Redesigning a minibinder against a DUF4878 protein

The target is a DUF4878 domain-containing protein from Parasphingopyxis. Its site combines a largely hydrophobic helical surface with neighboring strands that carry aromatic and acidic side chains.

Target sequence: MKSLFKFFAPVLFAVAAACSGGGGGGPGDVVEDFNMALAEGDVDAAIEHIQPSQRDAVRPKLEMVAPMAASQLEAQGGIDSIEVTNEEISEDGNTATVSYTVTFGNGETSEDQDTLTMVDGTWYVGMEG

Starting binder, 63 residues: NPFFAFPVPKNPEEQEAFLKALLRLLKKLADDDPADRPIIEQLEKFVERILEVVIRELERERQ

All structures here, and every shift in binding, come from computation and not from experiment.

The binder has an N-terminal loop and two helices. On helix 1, F18, L19, L22, L25 and L26 cover the target's M64, V65, M68 and Q72. Helix 2 sets I39, L43 and F46 against hydrophobic side chains, pairs D36 with target K61, and offers K45, R49, R56 and R60 to the acidic strands. Each variant is compared with its parent, the best design so far.

The first variant, L43I + R49F, is predicted to bind worse. Binder R49 forms a salt bridge with target D112 and hydrogen bonds with N35 and Y100; phenylalanine stays against Y100 and D112 but can make none of these bonds. Isoleucine at 43 trades target L38 for V65. The lost polar bonds are a plausible cost, though the two replacements are not separated.

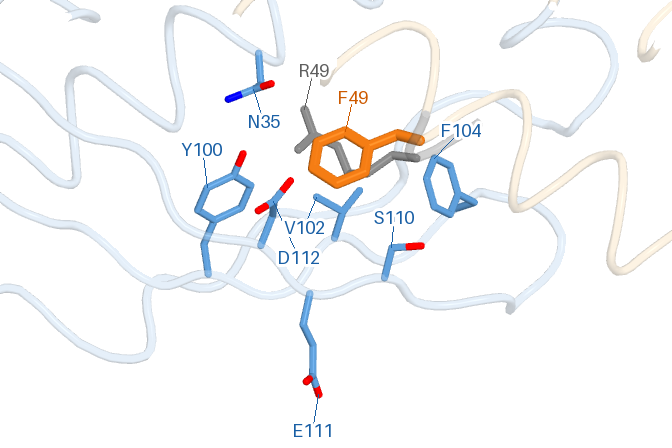
R49F, with the old side chain gray, the new one orange, and target residues including N35, Y100 and D112 blue. Here and below, any dashes link polar atoms that lie close in one sampled model; a bond that most other predictions lack is treated as absent in the text.

With Q15E + R49Y, computed binding goes up, and this becomes the parent. Tyrosine also gives up the arginine's bonds, but it lies against target F104 and hydrogen-bonds to N106 and E108, so the salt bridge from this position seems dispensable. Binder E15 loses the glutamine's hydrogen bond to target Q76, while elsewhere binder D32 gains a salt bridge with target K61.

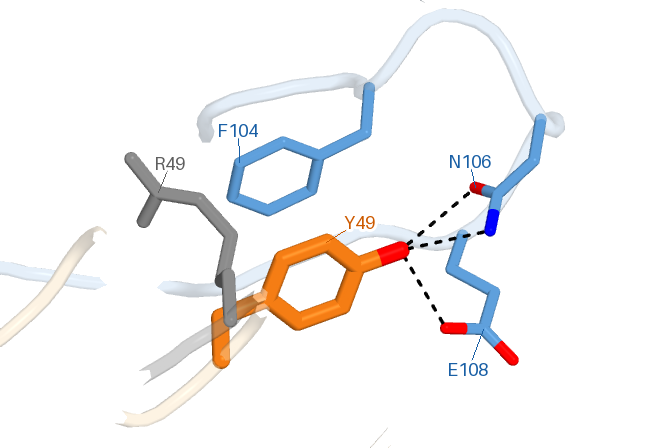
R49Y near target F104, N106 and E108, with the old binder laid onto the new pose.

D32A + R56M is strongly disfavored by the calculation. The parent's D32 and R56 pair with target K61 and E108, respectively, and both replacements are uncharged. The variant cannot be placed reliably, so blaming the two lost ion pairs is an inference.

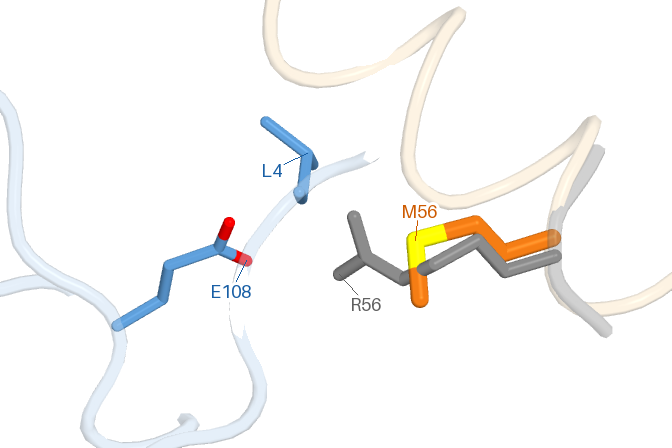
R56M with target L4 and E108.

P9F + L19F + L25P + L26F is expected to be a far weaker binder. In the parent, P9 grazes target Q72, and the three leucines cover Q72, M64 and V65. No trustworthy complex emerges. Proline at 25 could break helix 1, since it lacks a backbone amide hydrogen, but the three added rings may also be hard to accommodate.

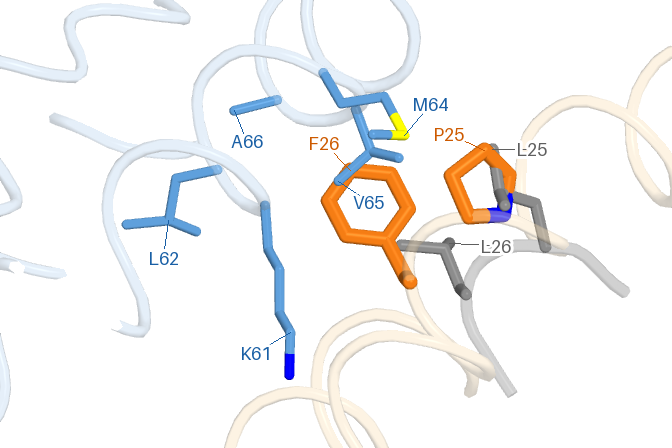
L26F and L25P near target K61, M64 and V65, with the variant laid onto the parent's pose.

For D36L + Y49F, computed binding drops sharply. Leucine at 36 remains beside target V58 and K61 but cannot form the salt bridge, and binder D32 loses its bridge to that lysine too. Phenylalanine at 49 keeps target F104 but, without a hydroxyl, loses the bonds to N106 and E108. Both replacements keep packing and discard polar bonds, which probably explains the decline.

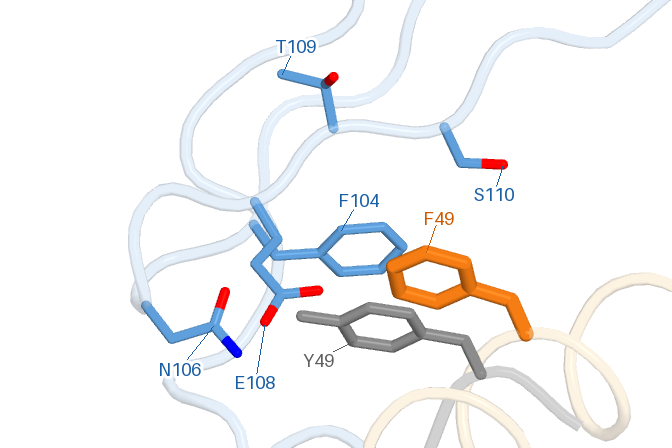
Y49F among target F104, N106, E108 and S110.

The calculation favors P38Q + Q42R, and both are carried forward. Binder P38 merely rests against target G126, whereas glutamine hydrogen-bonds to the backbone and side chain of target T115. Arginine at 42 preserves the hydrogen bonds to target N35 and Y100 and adds salt bridges with D112 and D114. Its long, positive side chain suits this acidic patch, although either replacement could supply the gain.

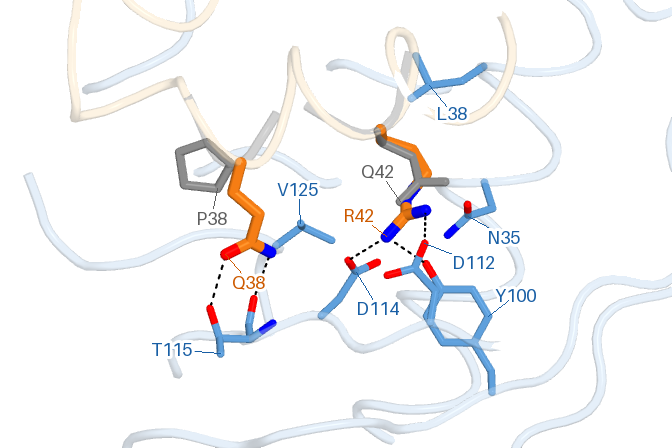
Q42R and P38Q with target N35, Y100, D112, D114 and T115.

D32T + L43F is predicted to bind much worse. Threonine at 32 exchanges a salt bridge with target K61 for a hydrogen bond. Phenylalanine at 43 adds target L62 and A69 to the leucine's contacts, yet binder L25 and L29 both lose target V65. The larger ring may be accommodated at the expense of helix 1, and the missing charge may also matter.

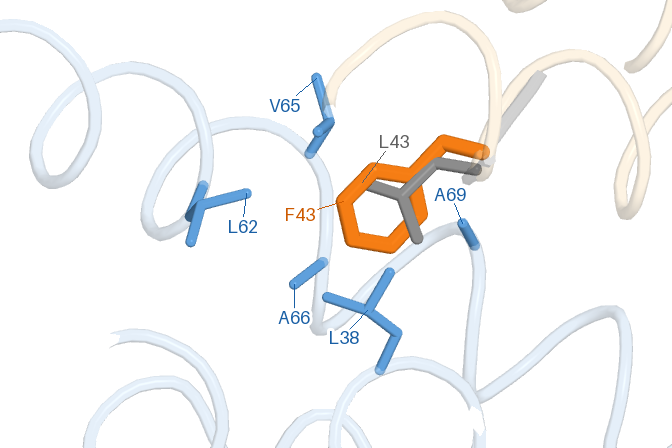
L43F among target L38, L62, V65, A66 and A69.

L29F + I50A is expected to be a stronger binder and takes over as parent. Phenylalanine at 29 spans target K61, M64 and V65, adding the methionine while losing a backbone hydrogen bond to K61. Alanine at binder position 50 keeps target Q72 and releases L73. Binder E15 and Y49 gain hydrogen bonds to target Q76, and binder L43 reaches target A69, so the smaller residue may let helix 2 settle more comfortably.

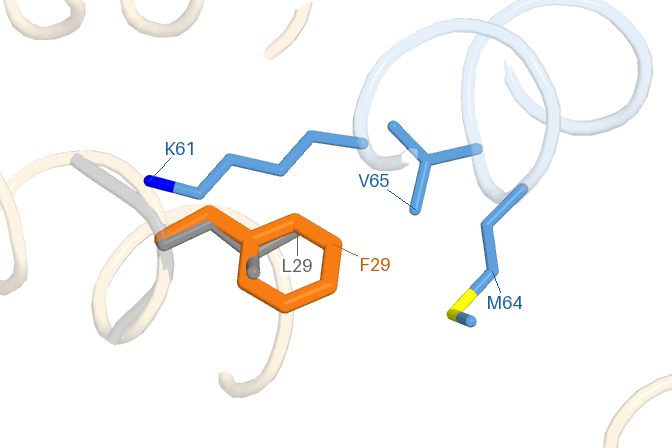
L29F beside target K61, M64 and V65.

With F29Y + D36E + I40V + R56Y, computed binding falls a long way. Tyrosine at 29 retains only target K61, perhaps because its hydroxyl is ill suited to M64 and V65. Binder E36 still pairs with that lysine and V40 touches it, but Y56 loses the bridge to target E108 and finds no lasting partner. The whole binder shifts, making individual effects hard to assign.

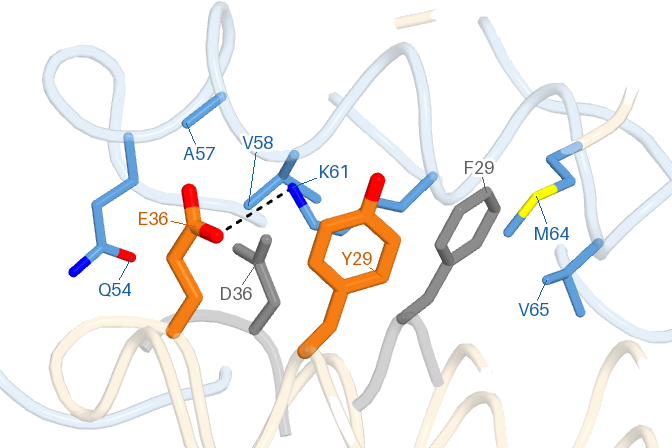
D36E and F29Y near target A57, V58, K61, M64 and V65.

F18M + A50F is heavily disfavored by the calculation. Methionine at 18 keeps the contact with target Q72. Phenylalanine at 50 reaches beyond Q72 to target L73 and Q76, but binder I39, L43 and F46 lose target V58, A69 and L38, respectively. Bulk at 50 may disturb the seating of helix 2, consistent with the earlier result for alanine.

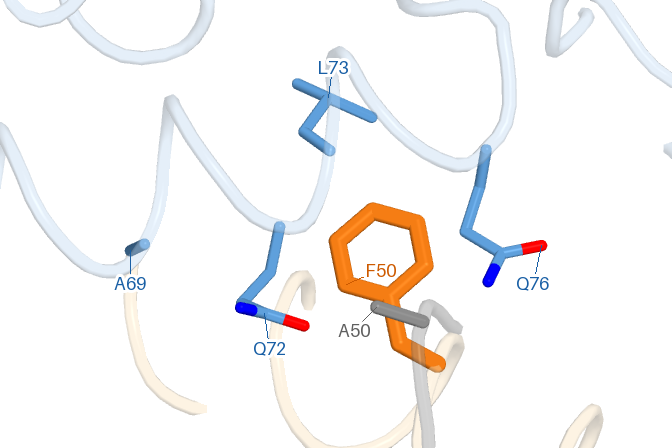
A50F with target A69, Q72, L73 and Q76.

F6Y + A35G + I40F + E52R is predicted to bind better, and all four pass into the parent. Binder I40 only brushes target K61 and L62, while phenylalanine fits against V58, K61, L62 and V65. Binder E52 sits near the like-charged target E108, and arginine turns that likely repulsion into a salt bridge. The backbone of binder G35 hydrogen-bonds to target Q54, and position 6 stays unengaged. The added packing and charge reversal look most persuasive, but neither is tested alone.

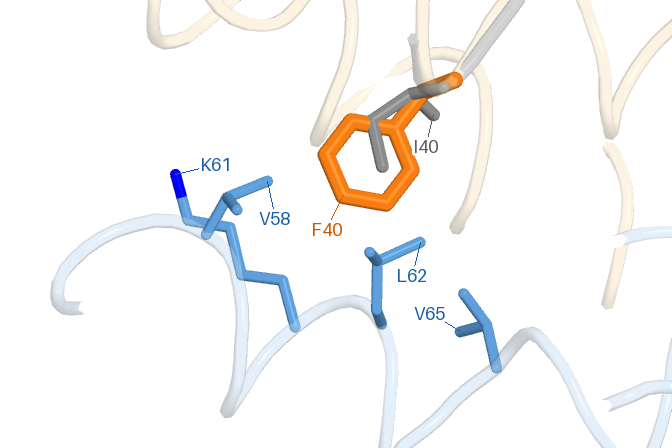
I40F among target V58, K61, L62 and V65.

Computed binding goes down steeply with L19H + L25E + L26P + L43K. The parent's leucines meet target Q72, V65, L38, A66 and A69, and the variant has no dependable placement. Charges facing hydrophobic surface and a proline within helix 1 are all reasonable suspects.

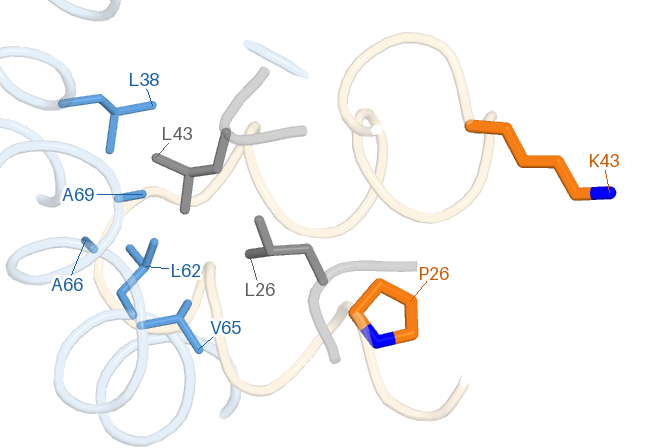
L43K and L26P near target L38, V65, A66 and A69, with the variant laid onto the parent's pose.

F3H + G35L leaves predicted binding about the same, so the parent stays. Neither residue at 3 engages the target consistently. Leucine at 35 swaps the backbone hydrogen bond to target Q54 for packing against Q54 and G129, and binder Q38 loses a hydrogen bond to target T115. These gains and losses may cancel.

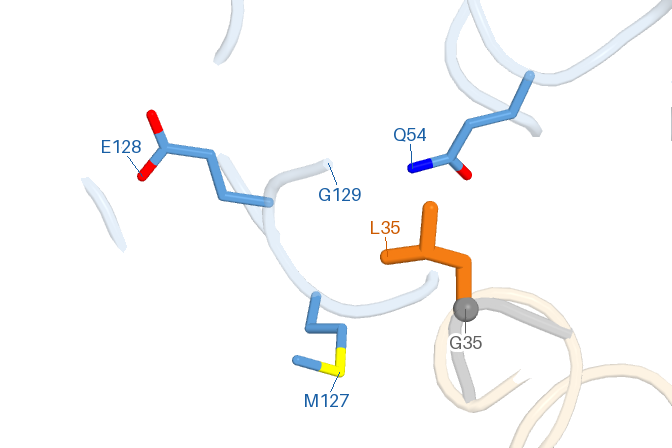
G35L near target Q54, M127, E128 and G129.

V8N + L19A is neither favored nor disfavored by the calculation, and is not kept. Position 8 has no stable contact before or after. Alanine at 19 nearly lets go of target Q72, while binder F3 picks up target M68. The leucine's contact appears minor or easily compensated.

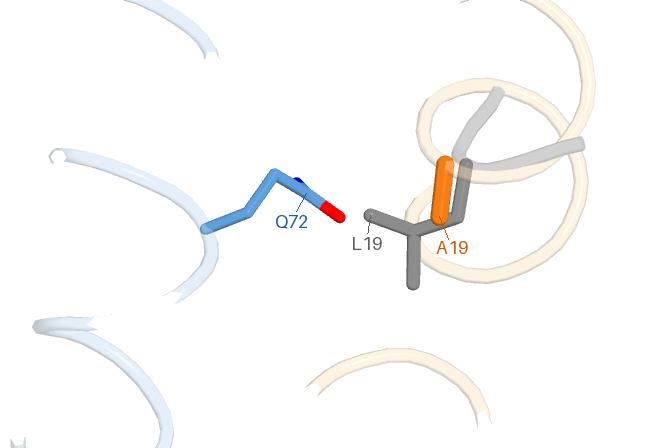
L19A beside target Q72.

L26D + F46L is expected to be a much weaker binder. In the parent, L26 covers target V65, and F46 sits among target L38, A39, L73 and I79. The variant's position is uncertain, but a carboxylate facing valine and a smaller side chain in that hydrophobic pocket could each be costly.

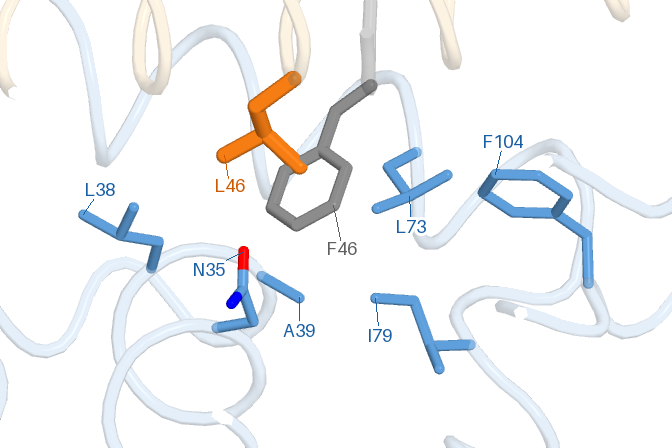
F46L among target L38, A39, L73, I79 and F104.

With N1S + L43I, computed binding is essentially unchanged, and the parent is retained. Serine loses the asparagine's packing and hydrogen bond with target M64. Isoleucine at 43 keeps target L38 but drops A66 and A69, while binder F46 gains target N35 and F104. This tolerance suggests that R49F was the greater burden in the first variant, although the surrounding sequence differs.

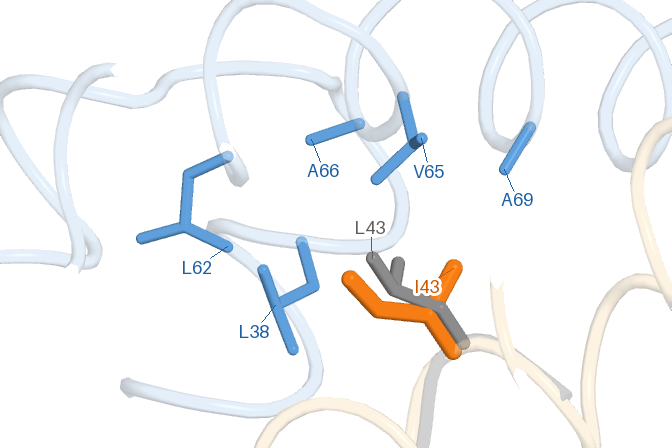
L43I among target L38, L62, V65, A66 and A69.

The best design overall carries F6Y + Q15E + L29F + A35G + P38Q + I40F + Q42R + R49Y + I50A + E52R, and is predicted to bind far better than the start, with a confidently modelled interface.

Final sequence: NPFFAYPVPKNPEEEEAFLKALLRLLKKFADDDPGDRQIFERLEKFVEYALRVVIRELERERQ

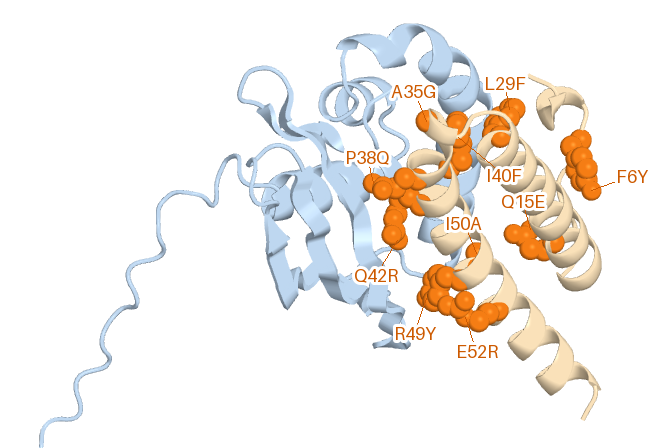
The final complex, with the target pale blue, the binder pale orange, and side chains that differ from the start as orange spheres.

The predictions favor a hydrophobic center with well-matched polar edges. Binder L22, L25, L26, F29 and F40 surround target V65, while binder I39, L43 and F46 cover the surface around target L62, L38 and L73. Phenylalanine suits positions 29, 40 and 46, a medium aliphatic side chain suits 43, and a small one suits 50.

At the edges, the favored designs pair an acid at 36 with target K61, glutamine at 38 with T115, arginine at 42 with D112 and D114, and arginines at 52 and 56 with E108. Tyrosine at 49 offers both a ring for target F104 and a hydroxyl for N106. The binder's N-terminal positions 1, 3 and 8, along with 19 and 35, appear tolerant.

Since every replacement comes in company, these preferences are inferred. The calculations argue against prolines within helix 1, charges on the hydrophobic face, bulky rings at 43 or 50, and removing the binder's charged partners for target K61 and E108.